# Designing an antibody Fv against Medicago truncatula ribonuclease H

The target is ribonuclease H from Medicago truncatula: MMCLSNDTWSLTRLSFYIQNSADTIKSSFQNSSATPHDRMVRWNSNNHLCHILNVDGSCSGIPTRAGYGGIIRNSAGLYLSCFSGFIADSTDILLAELTAIHRGFSIASDMGVNEMACYSDSLLSINLITGQASKYHAYAVLIQDIKDLLSSHNFSIQHCLREGNQCADFMAKFGASSNNVCFIHPSPPQDLHVLLRNDAIGTCFPRA

The starting antibody Fv, numbered sequentially along each chain, is: VH: QVQLQQSGAELVKPGASVKLSCKASGYTFTWFIMNWVRQRPEQGLEWIGWIDPLLGQTQYNEKFKGKATLTTDTSSSTAYMQLSRLTSEDSAVYFCARSLDPTVPTYWGQGTLVTVSA VL: DIVMTQSPATLSVTPGDRVSLSCRASQSDDDGFHWYQQKSHESPRLLIKYAYQSESGIPSRFSGSGSGSDFTLSINSVEPEDVGVYYCQNYEDNPITFGAGTKLELK

Predicted structure:
């Protein structure tokens, strides 16, 4: 059992961490040898001096359920944590997207992260958070909480393309299919592993 | 510093209701979920339920549905639990406990003793 | 509901002993268990989460281990301040259940 902080890790968590670290280090040395044009997209690990948060909301399933999720990586792009949650009593995708941002900021703050770039594929959410919209918005309290988190930390929020946000999309769908309103995963779900590996090795995807 | 200050001890008669409070300080109340847990004398811990102050969602242990009602007041950073139709079996210490993941009650209040006596 | 069985019910120890407290769930849990310490007249204190992860500020003599439905809290050198009741908790989302506790006491 390896202890990288004050914690003892399960064999499964340790195994994943070692593999993900190796993949990330290898990708750093091979670095975007894929030469994408505007039509190819990948998860962007190369532009950060801080922690990286990717978030997404989802309304999926039969019957439709809303969920949110995200993933936190360090400035080197190494996996640190992932989270997901179910949203009861609503199937509004905007609420799911905003909740994903709020939970991600709250979790990062609780981890002691003071500097982080958050990526969302919801332009509407980003505009509401960064803009001066004068309307009396239904989610005004949630939006203000997010603004307060931004102003009390060195956090930022930026847009990413959906195709480069696949880990967060998976976590949002996982949340929508679950009953937990906020689950911080002790190790990543098994089906997430391939998506994390794709991000770490710089896999590119066509734009839809 | 995170603090959860719970209301003082209650002495009540069978059939009454009480409303217990848990005032949070040292953190932003809506960022975290609040659990409630009961401990009866010489017995272990029983999960009652949780409430999400951000979204207003609740989850209850089936055993406590109809007995406990969880609410919050975000303007005062206070969580509440109302216990109804009290019997002597409800005499216990009641804890609030903050968490991000509601399945991991992390920071606990000092507890409120409720005594139900004829 | 998942039943959490803790053993032994009471453990009498001498300071410096290595001790192990056992917790078995009636169903397998992929993510493990949480462990709490409750000293006399105090609130429970989270020691170990997700079977293995020590909470901030917890002495290194406490460690968690196990998998499936069987989990162990170990104290590698008991100190007098460790007297109290230790509870395990399942990770299932409804209902959350706790074991009946193991009382740790000095001889």
């Amino acid at each position: 059992m390896m202890c990288l902080s004050n914690d003892t890790w399960s064999l499964t968590r340790l195994s994943f961490y070692i593999q993900n670290s190796a993949d990330t280090i290898k990708s750093s040395f091979q670095n975007s040898s894929a030469t994408p044009h505007d039509r190819m997209v990948r998860w962007n690990s190369n532009n950060h001096l801080c922690h990286i948060l990717n978030v997404d909301g989802s309304c999926s399933g039969i019957p439709t359920r809303a969920g949110y999720g995200g993933i936190i990586r360090n400035s080197a792009g190494l996996y640190l944590s992932c989270f997901s949650g179910f949203i009861a009593d609503s199937t509004d995708i905007l609420l799911a997207e905003l909740t994903a941002i709020h939970r991600g900021f709250s979790i990062a703050s609780d981890m002691g992260v003071n500097e982080m770039a958050c990526y969302s594929d919801s332009l509407l959410s980003i505009n509401l958070i960064t803009g001066q919209a004068s309307k009396y918005h239904a989610y005004a309290v949630l939006i203000q909480d997010i603004k307060d988190l931004l102003s009390s930390h060195n956090f930022s929020i930026q847009h990413c393309l959906r195709e480069g946000n696949q880990c967060a999309d998976f976590m949002a769908k996982f949340g929508a299919s679950s009953n937990n309103v906020c689950f911080i995963h002790p190790s990543p779900p098994q089906d997430l592993h391939v998506l994390l590996r794709n991000d770490a090795i710089g896999t590119c995807f066509p734009r839809a | 510093q995170v603090q959860l200050q719970q209301s003082g001890a209650e002495l009540v008669k069978p059939g009454a209701s009480v409303k217990l409070s848990c005032k949070a300080s040292g953190y932003t109340f809506t960022w975290f979920i609040m659990n409630w847990v009961r401990q009866r004398p010489e017995q272990g811990l029983e999960w009652i339920g949780w409430i999400d102050p951000l979204l207003g969602q609740t989850q209850y242990n089936e055993k406590f549905k109809g007995k406990a009602t969880l609410t919050t007041d975000t303007s005062s950073s206070t969580a509440y639990m109302q216990l109804s139709r009290l019997t002597s079996e409800d005499s216990a210490v009641y804890f609030c406990a903050r968490s991000l993941d509601p399945t991991v009650p992390t920071y606990w209040g000092q507890g409120t003793l409720v005594t139900v006596s004829a | 509901d998942i039943v959490m069985t803790q053993s032994p019910a009471t453990l009498s120890v001498t300071p410096g002993d290595r001790v192990s407290l056992s917790c078995r769930a009636s169903q397998s849990d992929d993510d493990g268990f949480h462990w709490y310490q409750q000293k006399s007249h105090e609130s429970p204190r989270l020691l170990i989460k997700y079977a293995y992860q020590s909470e901030s500020g917890i002495p290194s003599r406490f460690s968690g281990s196990g998998s499936g439905s069987d989990f162990t809290l170990s104290i590698n050198s008991v100190e007098p301040e460790d007297v109290g009741v230790y509870y395990c908790q399942n990770y299932e989302d409804n209902p959350i259940t706790f074991g009946a506790g193991t009382k740790l006491e000095l001889k």

Every structure and binding outcome described here is a computational prediction, not a measurement.

## The CDR-H2 and CDR-L1 loops

The starting design is our first reference. Its heavy-chain Leu54 rests against the target's His102 and Leu142, and its light-chain Asp31 against the target's Pro186. What happens with heavy-chain L54H and light-chain D31I together?

Result: The modelled interaction gets much weaker. The variant has no reliable placement on the target, and either substitution could be responsible.

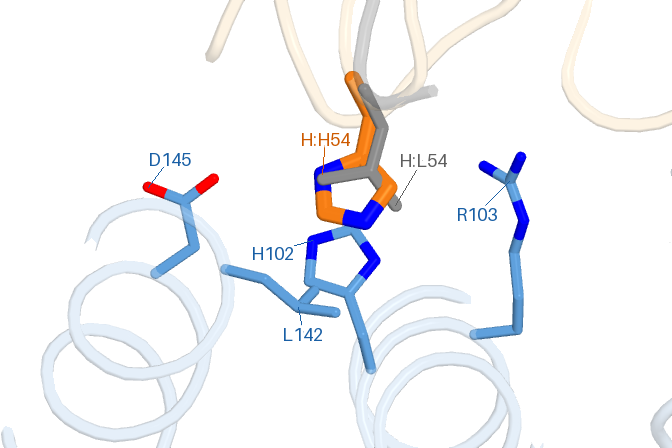
Heavy-chain L54H beside target His102, Arg103, Leu142 and Asp145, with the old side chain gray, the new one orange and target residues blue. Throughout, dashed lines are the polar contacts of just the one model drawn; the text follows the consensus of the predictions, so the two can differ.

What if we make heavy-chain L54H alone, at that same contact with target His102 and Leu142?

Result: Again the modelled interaction is far weaker, with no dependable pose. This substitution is damaging by itself, perhaps because a polar, rigid ring fits poorly where leucine meets the target's nonpolar Leu142.

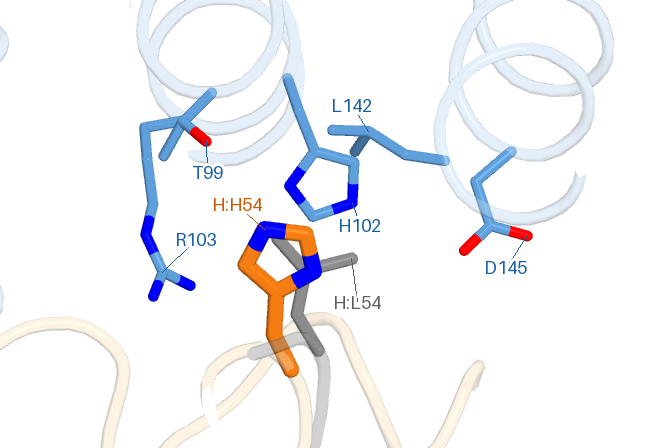
Heavy-chain L54H near target Thr99, His102, Arg103, Leu142 and Asp145.

Light-chain Phe33 makes no consistent contact with the target. Does F33V matter?

Result: The modelled interaction weakens sharply, and the pose becomes uncertain. Target contacts cannot explain this; the ring may support the antibody's own loops.

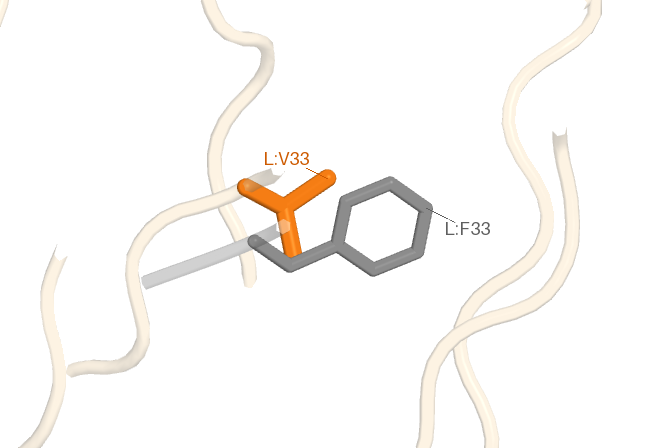
Light-chain F33V, with no target residue close enough to draw.

## The target's helical face

Heavy-chain Phe32 only grazes the target's Asp110. What does adding a hydroxyl with F32Y do?

Result: The modelled interaction gets stronger, and this variant becomes the reference. Tyr32 lies against Asp110 and hydrogen-bonds to it, although light-chain Ser54 loses a hydrogen bond to target Asp7. The hydroxyl probably gives the carboxylate a partner that phenylalanine could not provide.

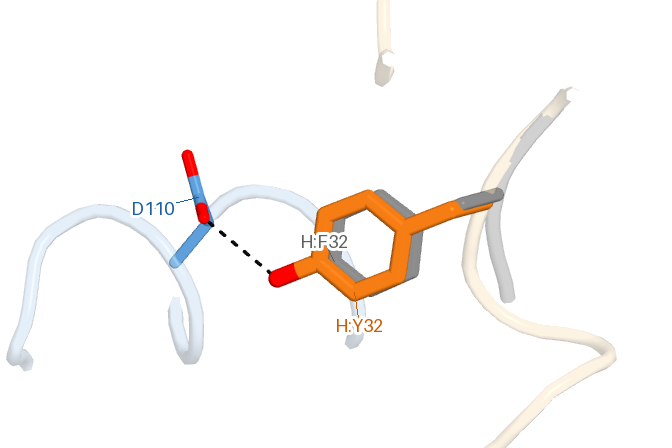
Heavy-chain F32Y beside target Asp110.

Heavy-chain Leu55 lightly brushes the target's Leu95, Thr99 and Arg103. How does the larger side chain of L55W fare?

Result: A much weaker modelled interaction follows, without a trustworthy pose. Light contact need not mean spare room, and tryptophan may be too bulky here.

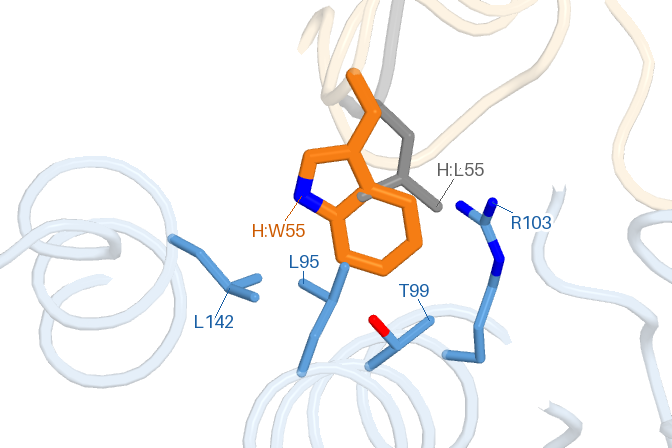
Heavy-chain L55W laid onto the reference pose, near target Leu95, Thr99, Arg103 and Leu142.

Heavy-chain Thr28 has no steady partner on the target. What about T28Y?

Result: The modelled interaction stays about the same, so the reference stands. Tyr28 only skims target Asp148 and Ser152, probably too lightly to matter.

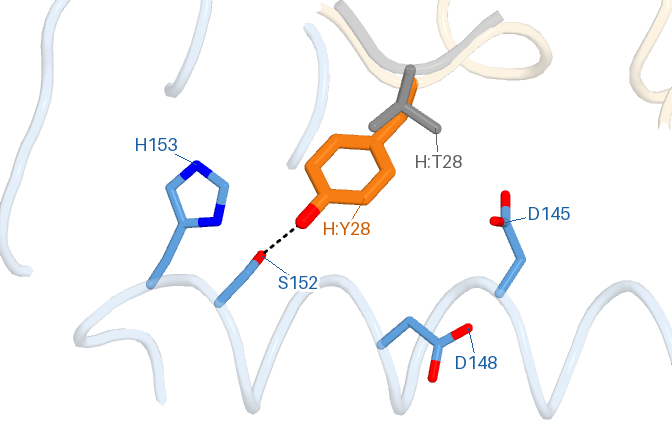
Heavy-chain T28Y near target Asp145, Asp148, Ser152 and His153.

## CDR-H3 and its neighbours

Heavy-chain Asp101 lies against the target's Phe183, while light-chain Tyr52 covers the target's Thr8, Trp9 and Ser10. What comes of pairing heavy-chain D101I with light-chain Y52H?

Result: The modelled interaction becomes far weaker, and no convincing pose emerges. Because both sites change at once, we cannot assign the loss to either.

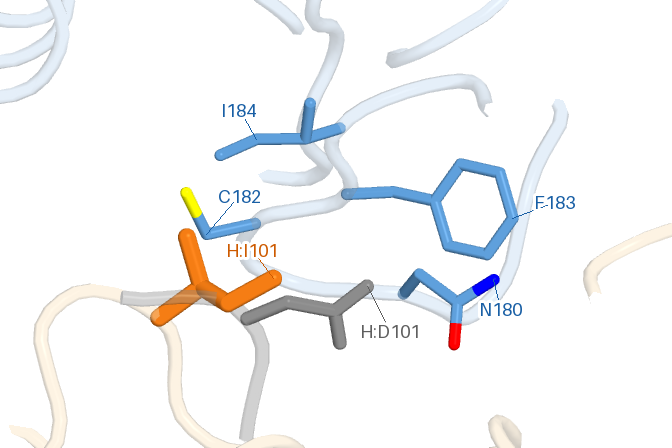
Heavy-chain D101I beside target Asn180, Cys182, Phe183 and Ile184.

Next door, heavy-chain Pro102 sits against the target's Cys182. What would you expect from P102V?

Result: The modelled interaction gets much stronger, giving us a new reference. Val102 packs against target Asn180 and Val181 and forms a backbone-to-backbone hydrogen bond with Cys182. Heavy-chain Ile33 and Asp52 now reach target Val181, and heavy-chain Thr103 meets target Phe183.

Proline has no backbone NH to donate, whereas valine has one and also favors an extended conformation. This likely lets CDR-H3 pair with the target's backbone and settle its neighbours into place.

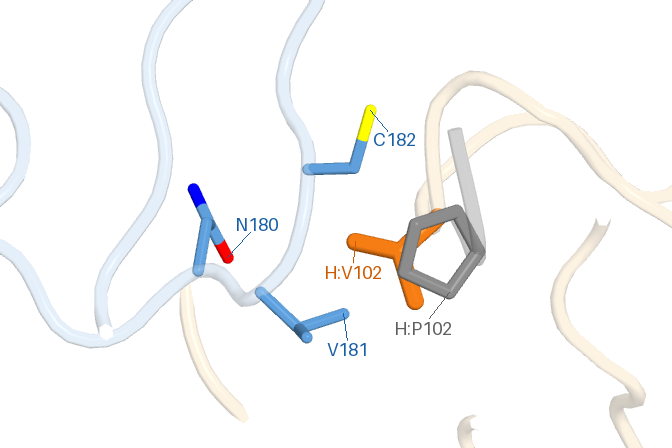
Heavy-chain P102V beside target Asn180, Val181 and Cys182.

Heavy-chain Trp31 covers the target's His102, Ser106 and Leu149, and heavy-chain Leu100 contacts the target's Ile107, Asp110 and Ile184. How do W31A and L100I fare together?

Result: This pair strengthens the modelled interaction and is carried forward in the reference. Ala31 only grazes His102 and Ser106, while Ile100 keeps leucine's partners and adds Ser106.

Heavy-chain Thr30 gains a hydrogen bond to target His102, and heavy-chain Leu54 and Gln57 reach target Arg103 and Val181, respectively, though heavy-chain Val102 leaves Val181. Removing the large ring may let the loops sit closer, or isoleucine may fit better; the pair does not separate these ideas.

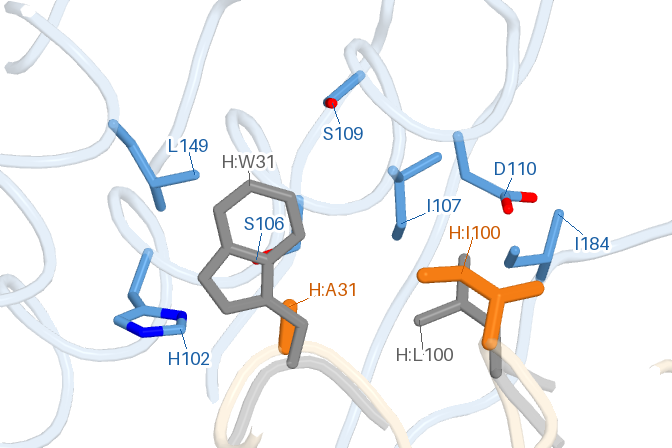
Heavy-chain L100I and W31A among target His102, Ser106, Ile107, Asp110, Leu149 and Ile184.

Heavy-chain Leu55 now rests on the target's Thr99. Heavy-chain Asp101 lies along the target's Cys182, Phe183 and Ile184, hydrogen-bonding to the Ile184 backbone. What do L55S and D101L do?

Result: The modelled interaction is much weaker, with no reliable pose. Leucine's side chain cannot hydrogen-bond and serine offers little nonpolar surface, so either change could contribute.

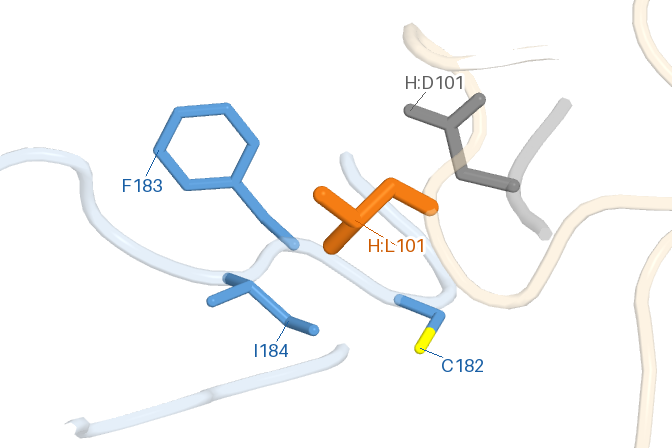
Heavy-chain D101L beside target Cys182, Phe183 and Ile184.

## Polar contacts in CDR-H1, CDR-H3 and CDR-L3

Heavy-chain Thr30 hydrogen-bonds to the target's His102 and Asp145, and heavy-chain Tyr32 to the target's Asp110. What follows from T30S with Y32L?

Result: The modelled interaction weakens greatly. Ser30 keeps only the Asp145 bond, and Leu32 has no steady target contact. Heavy-chain Gln57 also loses its hydrogen bond to the target's Phe86 backbone and its contact with Val181, while heavy-chain Ile100 leaves target Asp110. Losing the tyrosine hydroxyl is a plausible cause, given F32Y, but T30S may share the blame.

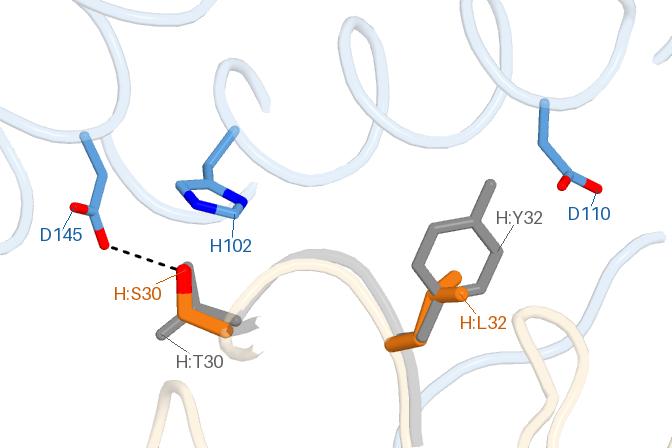
Heavy-chain T30S and Y32L near target His102, Asp110 and Asp145.

Light-chain Asn94 hydrogen-bonds to the target's Asn180. What does N94Y change?

Result: The modelled interaction is essentially unchanged, and Asn94 stays. Tyr94 keeps a hydrogen bond to Asn180 and packs against target Asn179 and Asn180. Losses elsewhere, including the bond from heavy-chain Thr30 to target His102, may offset that gain.

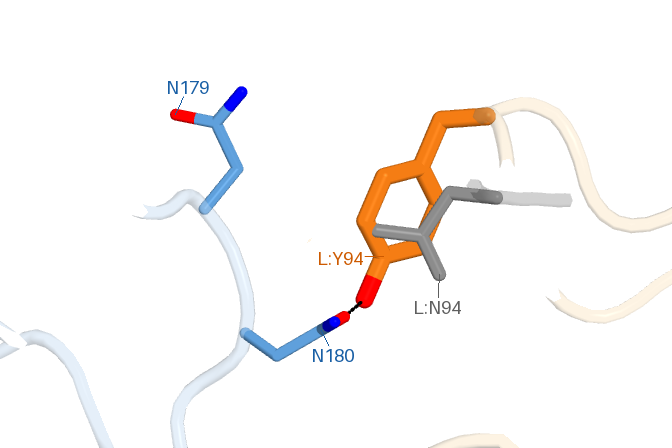
Light-chain N94Y beside target Asn179 and Asn180.

Return to heavy-chain Asp101, which lines target Cys182 to Ile184 and bonds to the Ile184 backbone. How does D101Q, longer and neutral but still polar, compare?

Result: It makes the modelled interaction far weaker. Gln101 retains the hydrogen bond but loses Phe183. Further away, heavy-chain Leu55 leaves target Thr99, and heavy-chain Gln57 loses its hold on target Phe86 and Ile87. Hydrogen bonding alone seems insufficient: aspartate's short reach or charge may matter, which also fits the variants carrying isoleucine or leucine here.

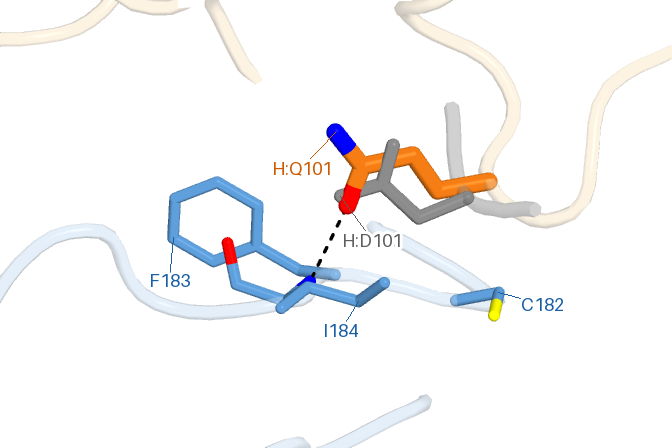
Heavy-chain D101Q beside target Cys182, Phe183 and Ile184.

Light-chain Tyr91 packs against the target's Phe183 and hydrogen-bonds to its Asn180. Where does Y91E lead?

Result: The modelled interaction gets much weaker. Glu91 loses both partners and merely brushes target Pro186. Heavy-chain Asp101 and Val102 lose their packing against target Cys182, despite small gains at Asn180 and Val181. A charged side chain is probably a poor replacement for an aromatic ring beside Phe183.

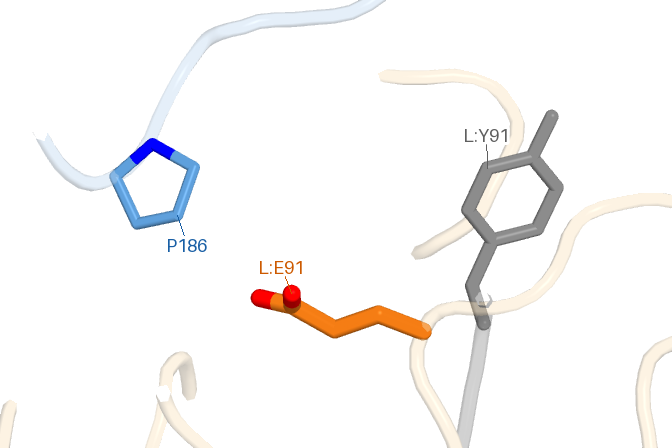
Light-chain Y91E near target Pro186, with the old binder laid onto the new pose.

Light-chain Asp93 makes only slight contact with the target's Asn180. Does removing its charge with D93N make a difference?

Result: There is little change in the modelled interaction, and the reference stands. Asn93 has no consistent target contact, suggesting that this position contributes little.

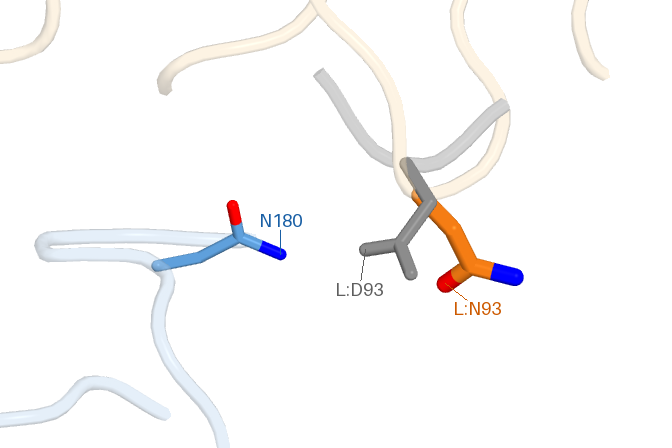
Light-chain D93N near target Asn180.

## Packing in CDR-H3 and CDR-H2

Heavy-chain Thr103 lies against the target's Phe183. What happens when T103V swaps its hydroxyl for a methyl group?

Result: The modelled interaction is far weaker, and the pose is no longer dependable. The Phe183 contact does not explain this, since valine has nearly the same shape. The hydroxyl may help hold CDR-H3 in position.

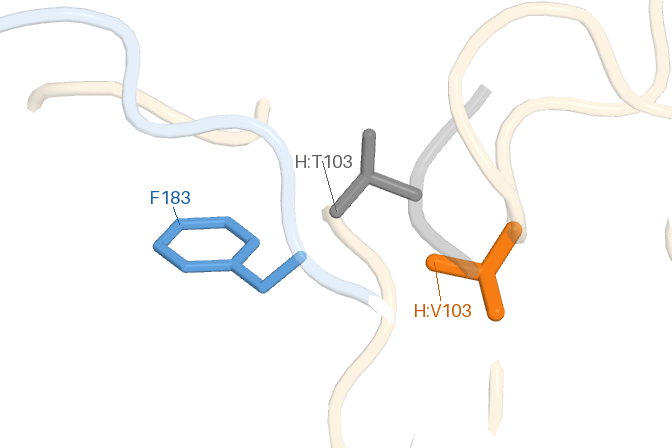
Heavy-chain T103V beside target Phe183.

Heavy-chain Leu54 packs against the target's His102, Arg103 and Leu142, with heavy-chain Leu55 on the target's Thr99. What if L54F enlarges one while L55A shrinks the other?

Result: A much weaker modelled interaction leaves the reference in place. Phe54 keeps His102 and Leu142 and picks up Thr99, but loses Arg103; Ala55 has no steady contact. Heavy-chain Arg98 gains a salt bridge to target Asp110, yet the heavy chain loses hydrogen bonds to target His102 and Phe86. Redistributing bulk probably shifts the fit, though neither substitution is isolated.

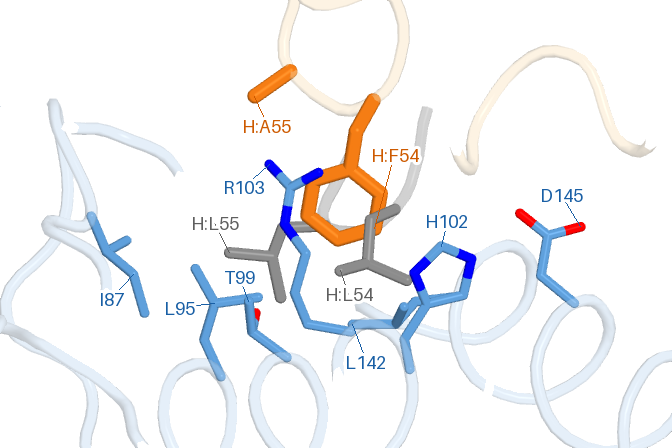
Heavy-chain L54F and L55A near target Leu95, Thr99, His102, Arg103 and Leu142.

## What this target wants from a binder

The best design carries heavy-chain W31A, F32Y, L100I and P102V. Its modelled interaction is much stronger than the starting design's, and its interface is predicted with confidence.

Its sequence is: VH: QVQLQQSGAELVKPGASVKLSCKASGYTFTAYIMNWVRQRPEQGLEWIGWIDPLLGQTQYNEKFKGKATLTTDTSSSTAYMQLSRLTSEDSAVYFCARSIDVTVPTYWGQGTLVTVSA VL: DIVMTQSPATLSVTPGDRVSLSCRASQSDDDGFHWYQQKSHESPRLLIKYAYQSESGIPSRFSGSGSGSDFTLSINSVEPEDVGVYYCQNYEDNPITFGAGTKLELK

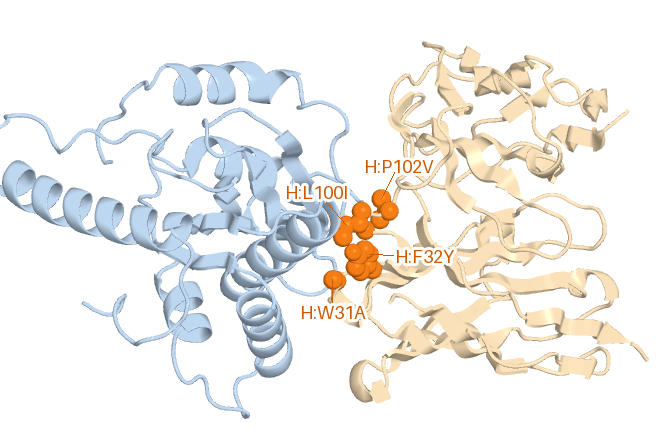
The final complex, with the target pale blue, the binder pale orange and side chains that differ from the start as orange spheres.

Along the target's loop from Asn180 to Pro186, the predictions favor backbone pairing supported by close packing. Heavy-chain Val102 pairs with target Cys182, flanked by a short, acidic Asp101 and a hydroxyl-bearing Thr103. Light-chain Tyr91 supplies a ring for target Phe183 and a hydrogen bond to Asn180.

On the helices, they favor a hydrogen-bonding tyrosine at heavy-chain 32 for target Asp110, and medium-sized aliphatic side chains at heavy-chain 54 and 55. A small heavy-chain Ala31 and branched Ile100 are favored as a pair. The best design also retains heavy-chain Thr30 bonded to target His102 and Asp145, Asp52 salt-bridged to target Arg103, and Gln57 bonded to the target's backbone at Phe86 and Ala88, although none is tested alone.

The predictions argue against proline at heavy-chain 102, histidine at 54, tryptophan at 55, glutamine at 101 and valine at 103. They also disfavor replacing light-chain Tyr91 with glutamate, or shrinking light-chain Phe33 to valine despite its lack of steady target contact. Heavy-chain 28 and light-chain 93 and 94 tolerate the substitutions tried, but offer no predicted gain.